# Mutating a minibinder against a receptor-like kinase

The target was the receptor-like protein kinase At3g47110 from Malvaceae, possibly just one domain of it.

Target sequence: MIVRNLTTDQHALLEFKHQIIDPHNILANNWTINTSVCNWVGVSCASKHRRVNTLNLTNMNFTGTVPPQLGNLSFLVSLDLSHNNFHGHLPRELGQLSRLKLIELSSNFLSGEIPSWFGRLNKVLYLSLQNNNLTGTIPQSLAKMSNLQILDLKYNLVQGHIPPEISDLRNLKILRLAFNQLSGSVPSAIYNISSLHMISLAFNSLSGSLPEDMCRHFPNLEVRSLLKLEIF

Starting 81-residue binder: MSNEKKKYRLYRAIYKKRKGDVIRTMYITFLEDLETGKIDALLIEIENTPLKPGLDFSNSTFKLEPPEEVEYSEKELSKLF

Co-folded model of the target and the binder:
Amino acid sequence: MIVRNLTTDQHALLEFKHQIIDPHNILANNWTINTSVCNWVGVSCASKHRRVNTLNLTNMNFTGTVPPQLGNLSFLVSLDLSHNNFHGHLPRELGQLSRLKLIELSSNFLSGEIPSWFGRLNKVLYLSLQNNNLTGTIPQSLAKMSNLQILDLKYNLVQGHIPPEISDLRNLKILRLAFNQLSGSVPSAIYNISSLHMISLAFNSLSGSLPEDMCRHFPNLEVRSLLKLEIF
Amino acid sequence: MSNEKKKYRLYRAIYKKRKGDVIRTMYITFLEDLETGKIDALLIEIENTPLKPGLDFSNSTFKLEPPEEVEYSEKELSKLF
Repeated sequence: MIVRNLTTDQHALLEFKHQIIDPHNILANNWTINTSVCNWVGVSCASKHRRVNTLNLTNMNFTGTVPPQLGNLSFLVSLDLSHNNFHGHLPRELGQLSRLKLIELSSNFLSGEIPSWFGRLNKVLYLSLQNNNLTGTIPQSLAKMSNLQILDLKYNLVQGHIPPEISDLRNLKILRLAFNQLSGSVPSAIYNISSLHMISLAFNSLSGSLPEDMCRHFPNLEVRSLLKLEIF
Repeated sequence: MSNEKKKYRLYRAIYKKRKGDVIRTMYITFLEDLETGKIDALLIEIENTPLKPGLDFSNSTFKLEPPEEVEYSEKELSKLF
């Protein structure tokens, strides 16, 4: 007997397969109508309700855009499409996936701005968009992701200021913003996030925001002058 | 990603400050680009340890290690930061 909700998952995944370019036929030979979705490569289902909860298709040389039909995988907890050749914008239909805990989209050619609809995904623990072609600014709505522990936006073309609302991410452990075009000052409240283990801000155009107490502790006048000039 | 190496001055500092019942330790790493004089990289690693009962840690402490001249490629920098 086919469960109606798993048929919805199957249809979404078959639309994904149809819309991407799979040059090594990884999906073509495995994702077939006469086989169980829960046994498909990269797919895992939850034991209780048997709905798709994990899609891991990392490093499969896929090309194309991310199909919006993935937004119909309503039980999805973990999405990993990293290390492929996906391009274009992230579809807003992914904002429907209210159960997501892990989003790993690193090392693709994704473009456009970081979507503000990520802010609706309040169960996400891990968000990586590292190493893409993303532009625009960091939306302040990312601060609504109250369970977020890891935010990795490294190696993009993101510009503008770091929103001070990022300090509202009280569970944040890792903030990686290196290799972007960020400007303005680092909001000092970020250093007060009690859970924070690491901040990486390398290779941006940021100014002036070590905690104020630190700047006076640099004993070399030349170093202190450089830090003041950069308003680091 | 370039494998060409650039020269930097590497700074490491340790900053400790009391935050309520914990000591917050910041391990600060940054690079000065020796051609431009600009700070090109910043990494801050943060550790919270409980304040031991009976010990008074009323202020902050700061230690700057001797700077080092180093060479890094962009590929190496990408792995570090």

Every structure and binding outcome here was computed, and nothing was measured. Residues mentioned with numbers above 100 belong to the target, and the rest to the binder.

The binder's third strand lay along the target, with D40, L42, I44 and I46 making backbone hydrogen bonds to F203, L201, I199 and H197. From the second strand, R24 bonded to the backbone of Y191 and I193, while F30 rested against F218. The binder's helix reached K154, Y155 and F203.

Each step mutated the reference, meaning the best design up to that point.

## Step 1: I39V and I44V

Computed scoring placed this pair about level with the reference. Both mutations removed a methyl group from the third strand. V44 kept the backbone bond to the target's I199 but lost contact with Y191, while V39 and F30 found L227, and V39 also L226. Gains and losses may have cancelled, and neither mutation was kept.

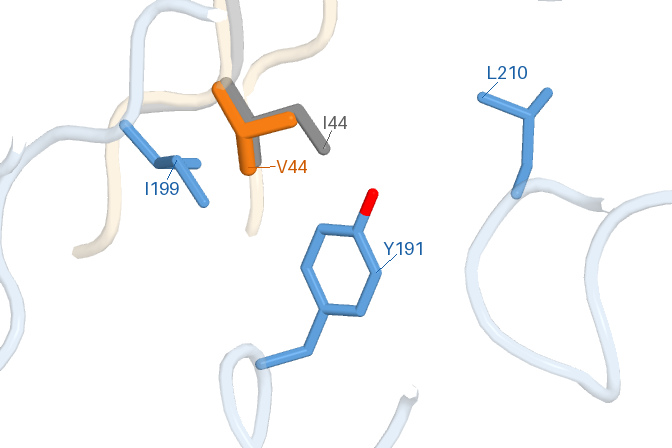
I44V near the target's Y191, I199 and L210, with the old side chain gray, the new one orange and target residues blue. The close-ups each come from a single predicted structure, whose polar contacts are dashed; the text follows the consensus of the predictions, so the two can differ.

## Step 2: K19L

Following K19L, the target was predicted to be bound about as well as before. This first-strand lysine had only grazed the target's N192, and leucine found no lasting partner, suggesting a peripheral position. Despite new contacts elsewhere with H217 and M214, the reference stood.

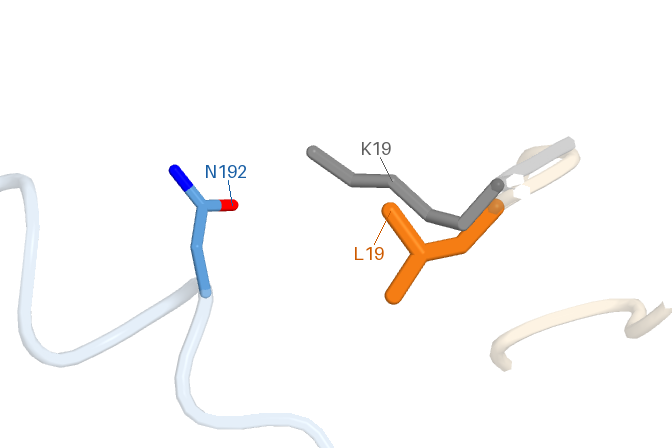
K19L beside the target's N192.

## Step 3: D40Y and I46V

This variant's predicted affinity was lower than the reference's. The complex could not be modelled reliably, so the new contacts were unknown. Both positions had paired with the target's backbone, at F203 and H197. A bulky tyrosine might have disturbed that pairing, but the mutations were not separated.

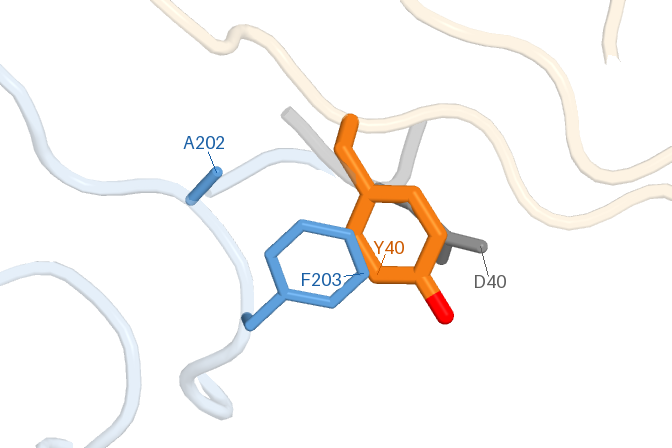
D40Y with the target's A202 and F203.

## Step 4: I44L and S60G

The calculations placed these mutations below the reference. Again, no dependable binding mode emerged. I44 had contacted the target's Y191 and bonded to I199, whereas S60, in the fourth strand, had no regular partner. Leucine and glycine favor strands less than the residues they replaced, so either could have contributed.

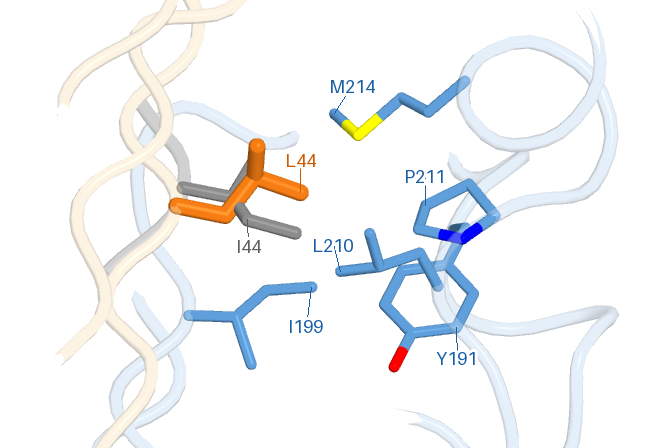
I44L among the target's Y191, I199, L210, P211 and M214.

## Step 5: S78P

After S78P, binding was expected to be weaker. Proline preserved the backbone bond to the target's K154 and added contact with F179, but the bond from E74 to Y155 disappeared. Lacking an amide hydrogen, proline may have distorted the helix that positioned E74.

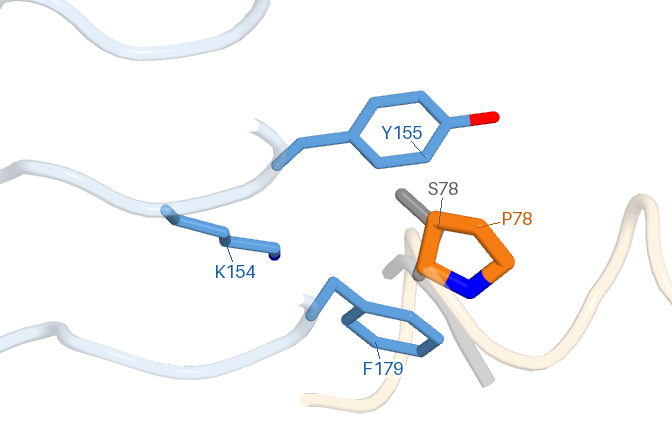
S78P with the target's K154, Y155 and F179.

## Step 6: K17V and L77F

Modelled affinity fell below that of the reference. In the helix, F77 added the target's F179 to the existing F203 contact, while V17, in the first strand, brushed D213. The binder shifted, gaining contacts through Y11 and M26 but losing those of A41 with A202 and F203, and of F81 with A202. The new packing apparently did not repay that loss.

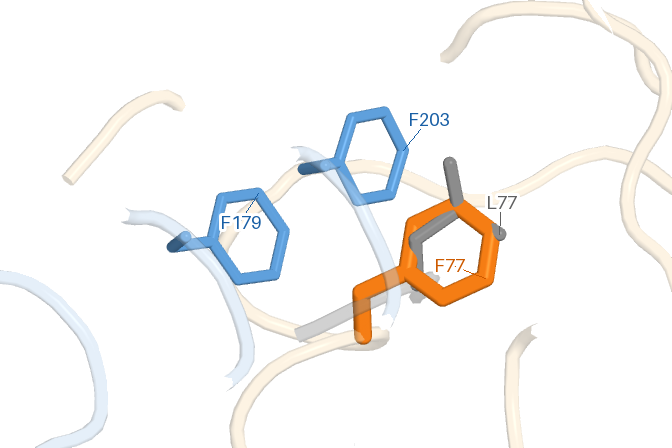
L77F with the target's F179 and F203.

## Step 7: A41G and I46V

Scoring predicted that this pair bound better, and it became the reference. G41 only skimmed the target's A202 and F203, where alanine had packed, and V46 preserved the contacts with L196 and H197. The binder shifted, bringing Y15 against E212 and M26 against P211, while K17 formed a salt bridge with E212. Smaller side chains may have let the strand settle differently, though neither mutation was tested alone.

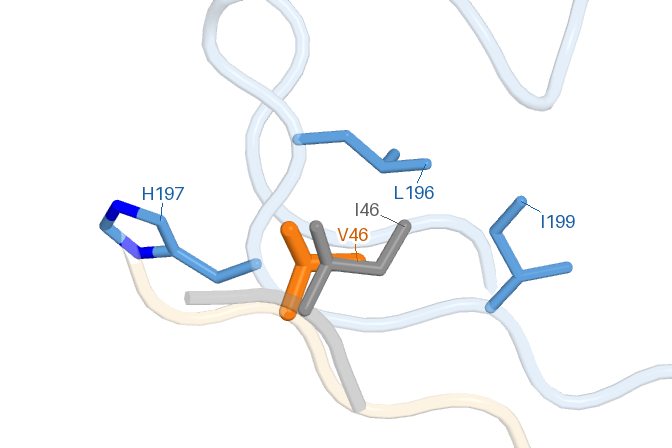
I46V with the target's L196, H197 and I199.

## Step 8: K17N and F62H

Following these mutations, the target was predicted to be bound far more weakly. Neutral N17 lost the salt bridge to the target's E212. In the fourth strand, H62 hydrogen-bonded to H217 but gave up phenylalanine's contact with F218. Y15, R24 and I44 each lost a contact too. Losing charge pairing, aromatic packing or both could explain the drop.

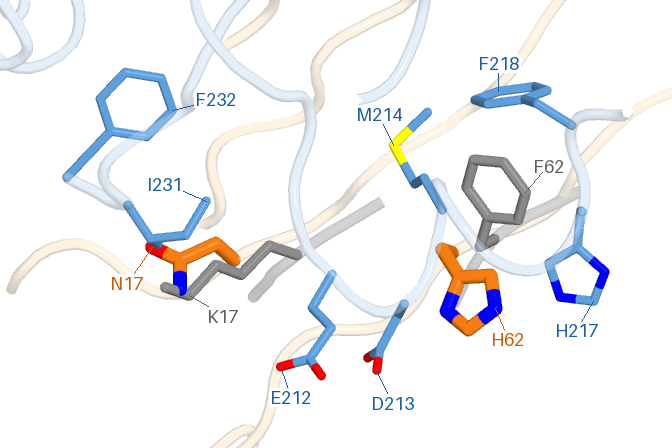
F62H and K17N with target residues including E212, H217 and F218.

## Step 9: R24H

This variant's computed affinity was far lower. Arginine's long side chain had hydrogen-bonded to the target's backbone at Y191 and I193, and histidine held neither. New contacts formed through Y15, G54 and L55, but those with E212 and P211 gained in step 7 vanished. This single mutation suggested that R24 anchored the binder's placement.

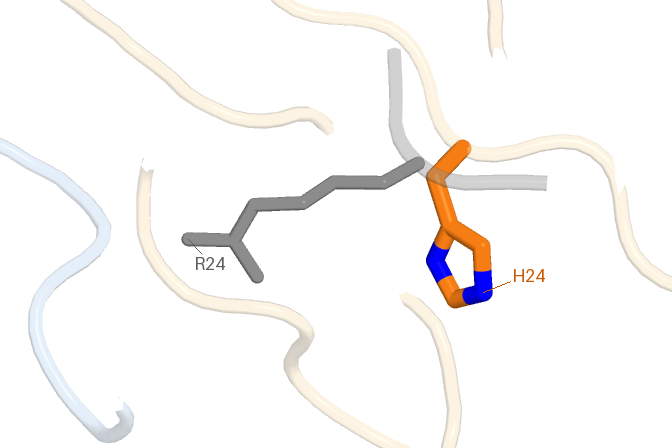
R24H, with the old binder laid onto the new pose and no target residue near enough to draw.

## Step 10: L43F and L77N

The model placed this pair far below the reference. Local contacts explained little: F43 still met the target's M198 and S200, and N77 touched F179 as well as F203. Elsewhere, Y15 and K17 lost E212, and I44 lost P211. Extra bulk in the strand, or a polar residue against aromatic rings, may have unsettled the fit.

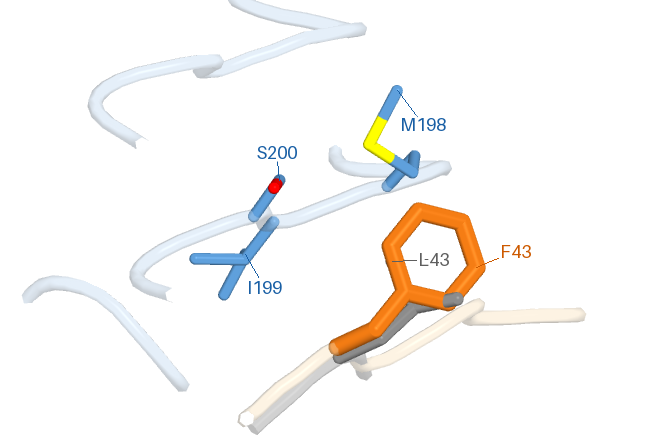
L43F with the target's M198, I199 and S200.

## Step 11: R24A and K38H

With these mutations, weaker binding was predicted. Alanine could not make arginine's hydrogen bonds, and H38 lost a faint third-strand contact with the target's F232. The same E212 and P211 contacts disappeared as with R24H, and the binder's D56 approached the like-charged D213. This fitted an anchoring role for R24, although K38H might have contributed.

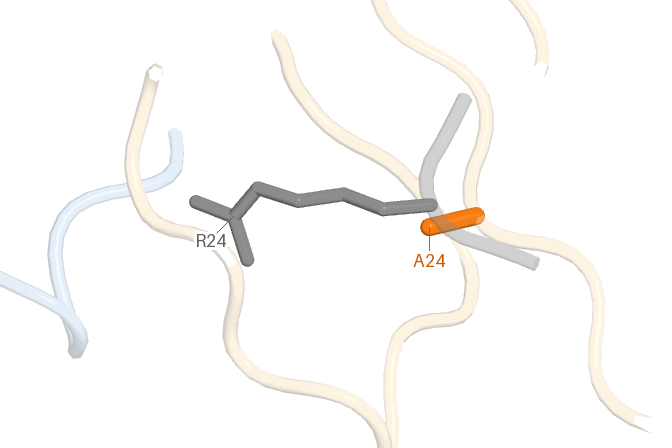
R24A, with the old binder overlaid on the new pose and no target residue within drawing range.

## Step 12: A13L and L64P

Affinity again came out lower in the prediction. L64, in the fourth strand, had rested against the target's F218. Proline lost that contact, and L13, in the first strand, only grazed the ring. A new salt bridge from K17 to D213 apparently did not compensate, and proline may also have disrupted its strand.

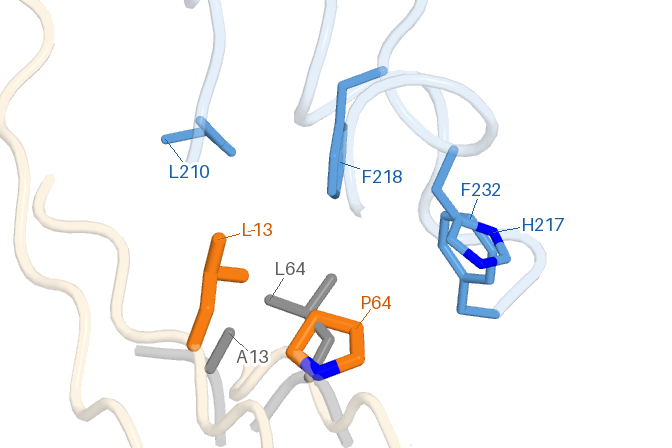
L64P and A13L with the target's L210, H217, F218 and F232.

## Step 13: Y15P and L43D

Computed scoring put this variant far below the reference. Its placement was too uncertain to read contacts from. Y15 had lain against the target's E212 and M214, and L43 against M198 and S200. Proline in a strand and a charge beside methionine were both plausible liabilities.

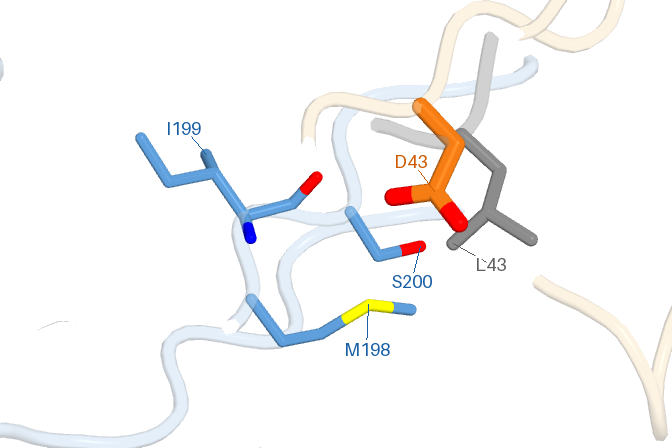
L43D with the target's M198, I199 and S200.

## Step 14: F30L

Following F30L, the target was expected to be bound more tightly, so the mutation was carried forward. Leucine kept the contact with the target's F218 and added L210, although I39 lost L226 and L42 lost a backbone bond to A202. The smaller, branched side chain probably fitted this hydrophobic patch better than a flat ring.

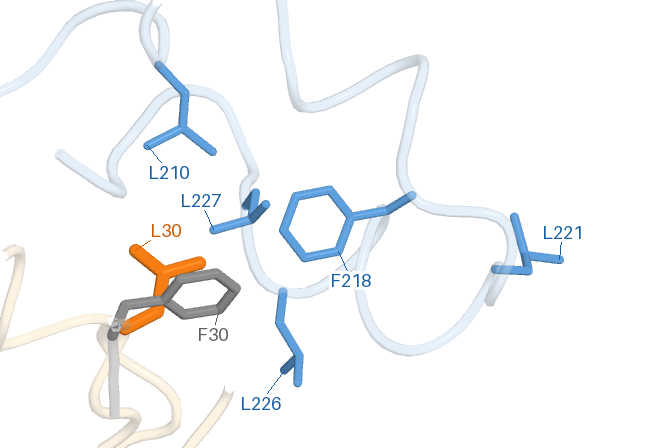
F30L among the target's L210, F218, L221, L226 and L227.

## Step 15: Y15I and S78W

The pair's predicted affinity was far lower than the reference's. The model found no trustworthy arrangement of the complex. Y15 had contacted the target's E212 and M214, while S78 had hydrogen-bonded to K154 and sat against Y155. Tryptophan may have crowded that site, or isoleucine may have lacked tyrosine's reach.

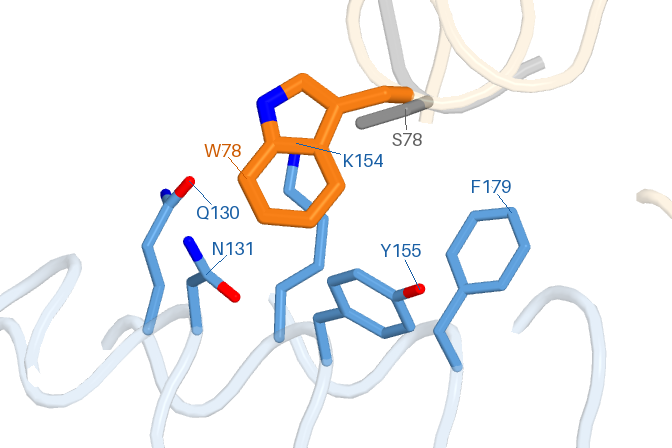
S78W with target residues including K154, Y155 and F179.

## Step 16: D40V and E45L

The prediction ranked these mutations above the reference, and both were kept. V40 preserved the backbone bond and packing with the target's F203. L45 settled against M198, which glutamate had only skimmed. Replacing two acids with nonpolar residues plausibly suited these hydrophobic neighbors, and valine favors strands, but their separate contributions were unknown.

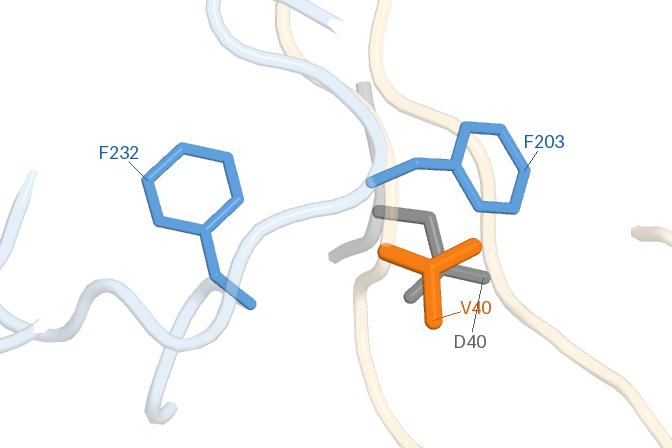
D40V with the target's F203 and F232.

## Step 17: S60P

After S60P, predicted binding was about unchanged. Neither serine nor proline made a lasting target contact from this fourth-strand position, which may explain the indifference. The reference stayed.

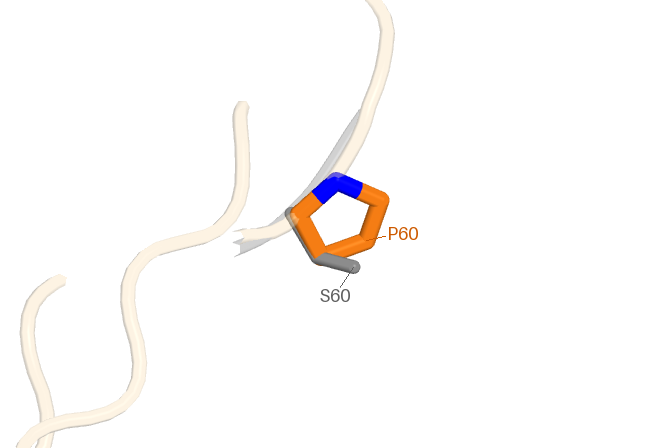
S60P, with the old binder laid onto the new pose and no target residue close enough to show.

## The resulting design

The best design came from step 16 and carried F30L, D40V, A41G, E45L and I46V. It was predicted to bind far better than the start, with a confidently modelled interface.

Final sequence: MSNEKKKYRLYRAIYKKRKGDVIRTMYITLLEDLETGKIVGLLILVENTPLKPGLDFSNSTFKLEPPEEVEYSEKELSKLF

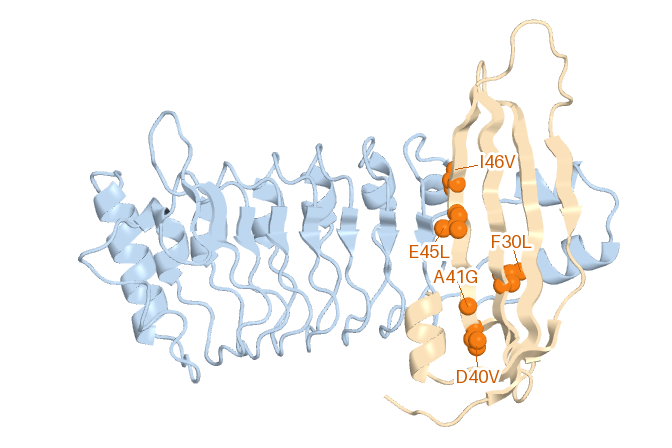
The final complex, with the target pale blue, the binder pale orange and side chains differing from the start as orange spheres.

## What the target wants

The predictions favored a binder strand pairing with the target's H197, I199, L201 and F203 through positions 46, 44, 42 and 40. Aliphatic side chains suited this strand, including leucines at 43 and 45 against M198, alongside glycine at 41.

The clearest single-position preferences were arginine at 24, reaching the target's backbone around Y191 to S194, and leucine over phenylalanine at 30, against L210. The best design also kept Y15 on the target's M214, F62 on F218 and L77 on F203, with E74 and S78 hydrogen-bonded to Y155 and K154.

The predictions disfavored shortening R24 or placing proline at 78. On the less certain evidence of paired mutations, they also argued against aromatics at 40, 43, 77 or 78, polar replacements at 43, 62 or 77, proline at 15 or 64, and giving up Y15 or K17.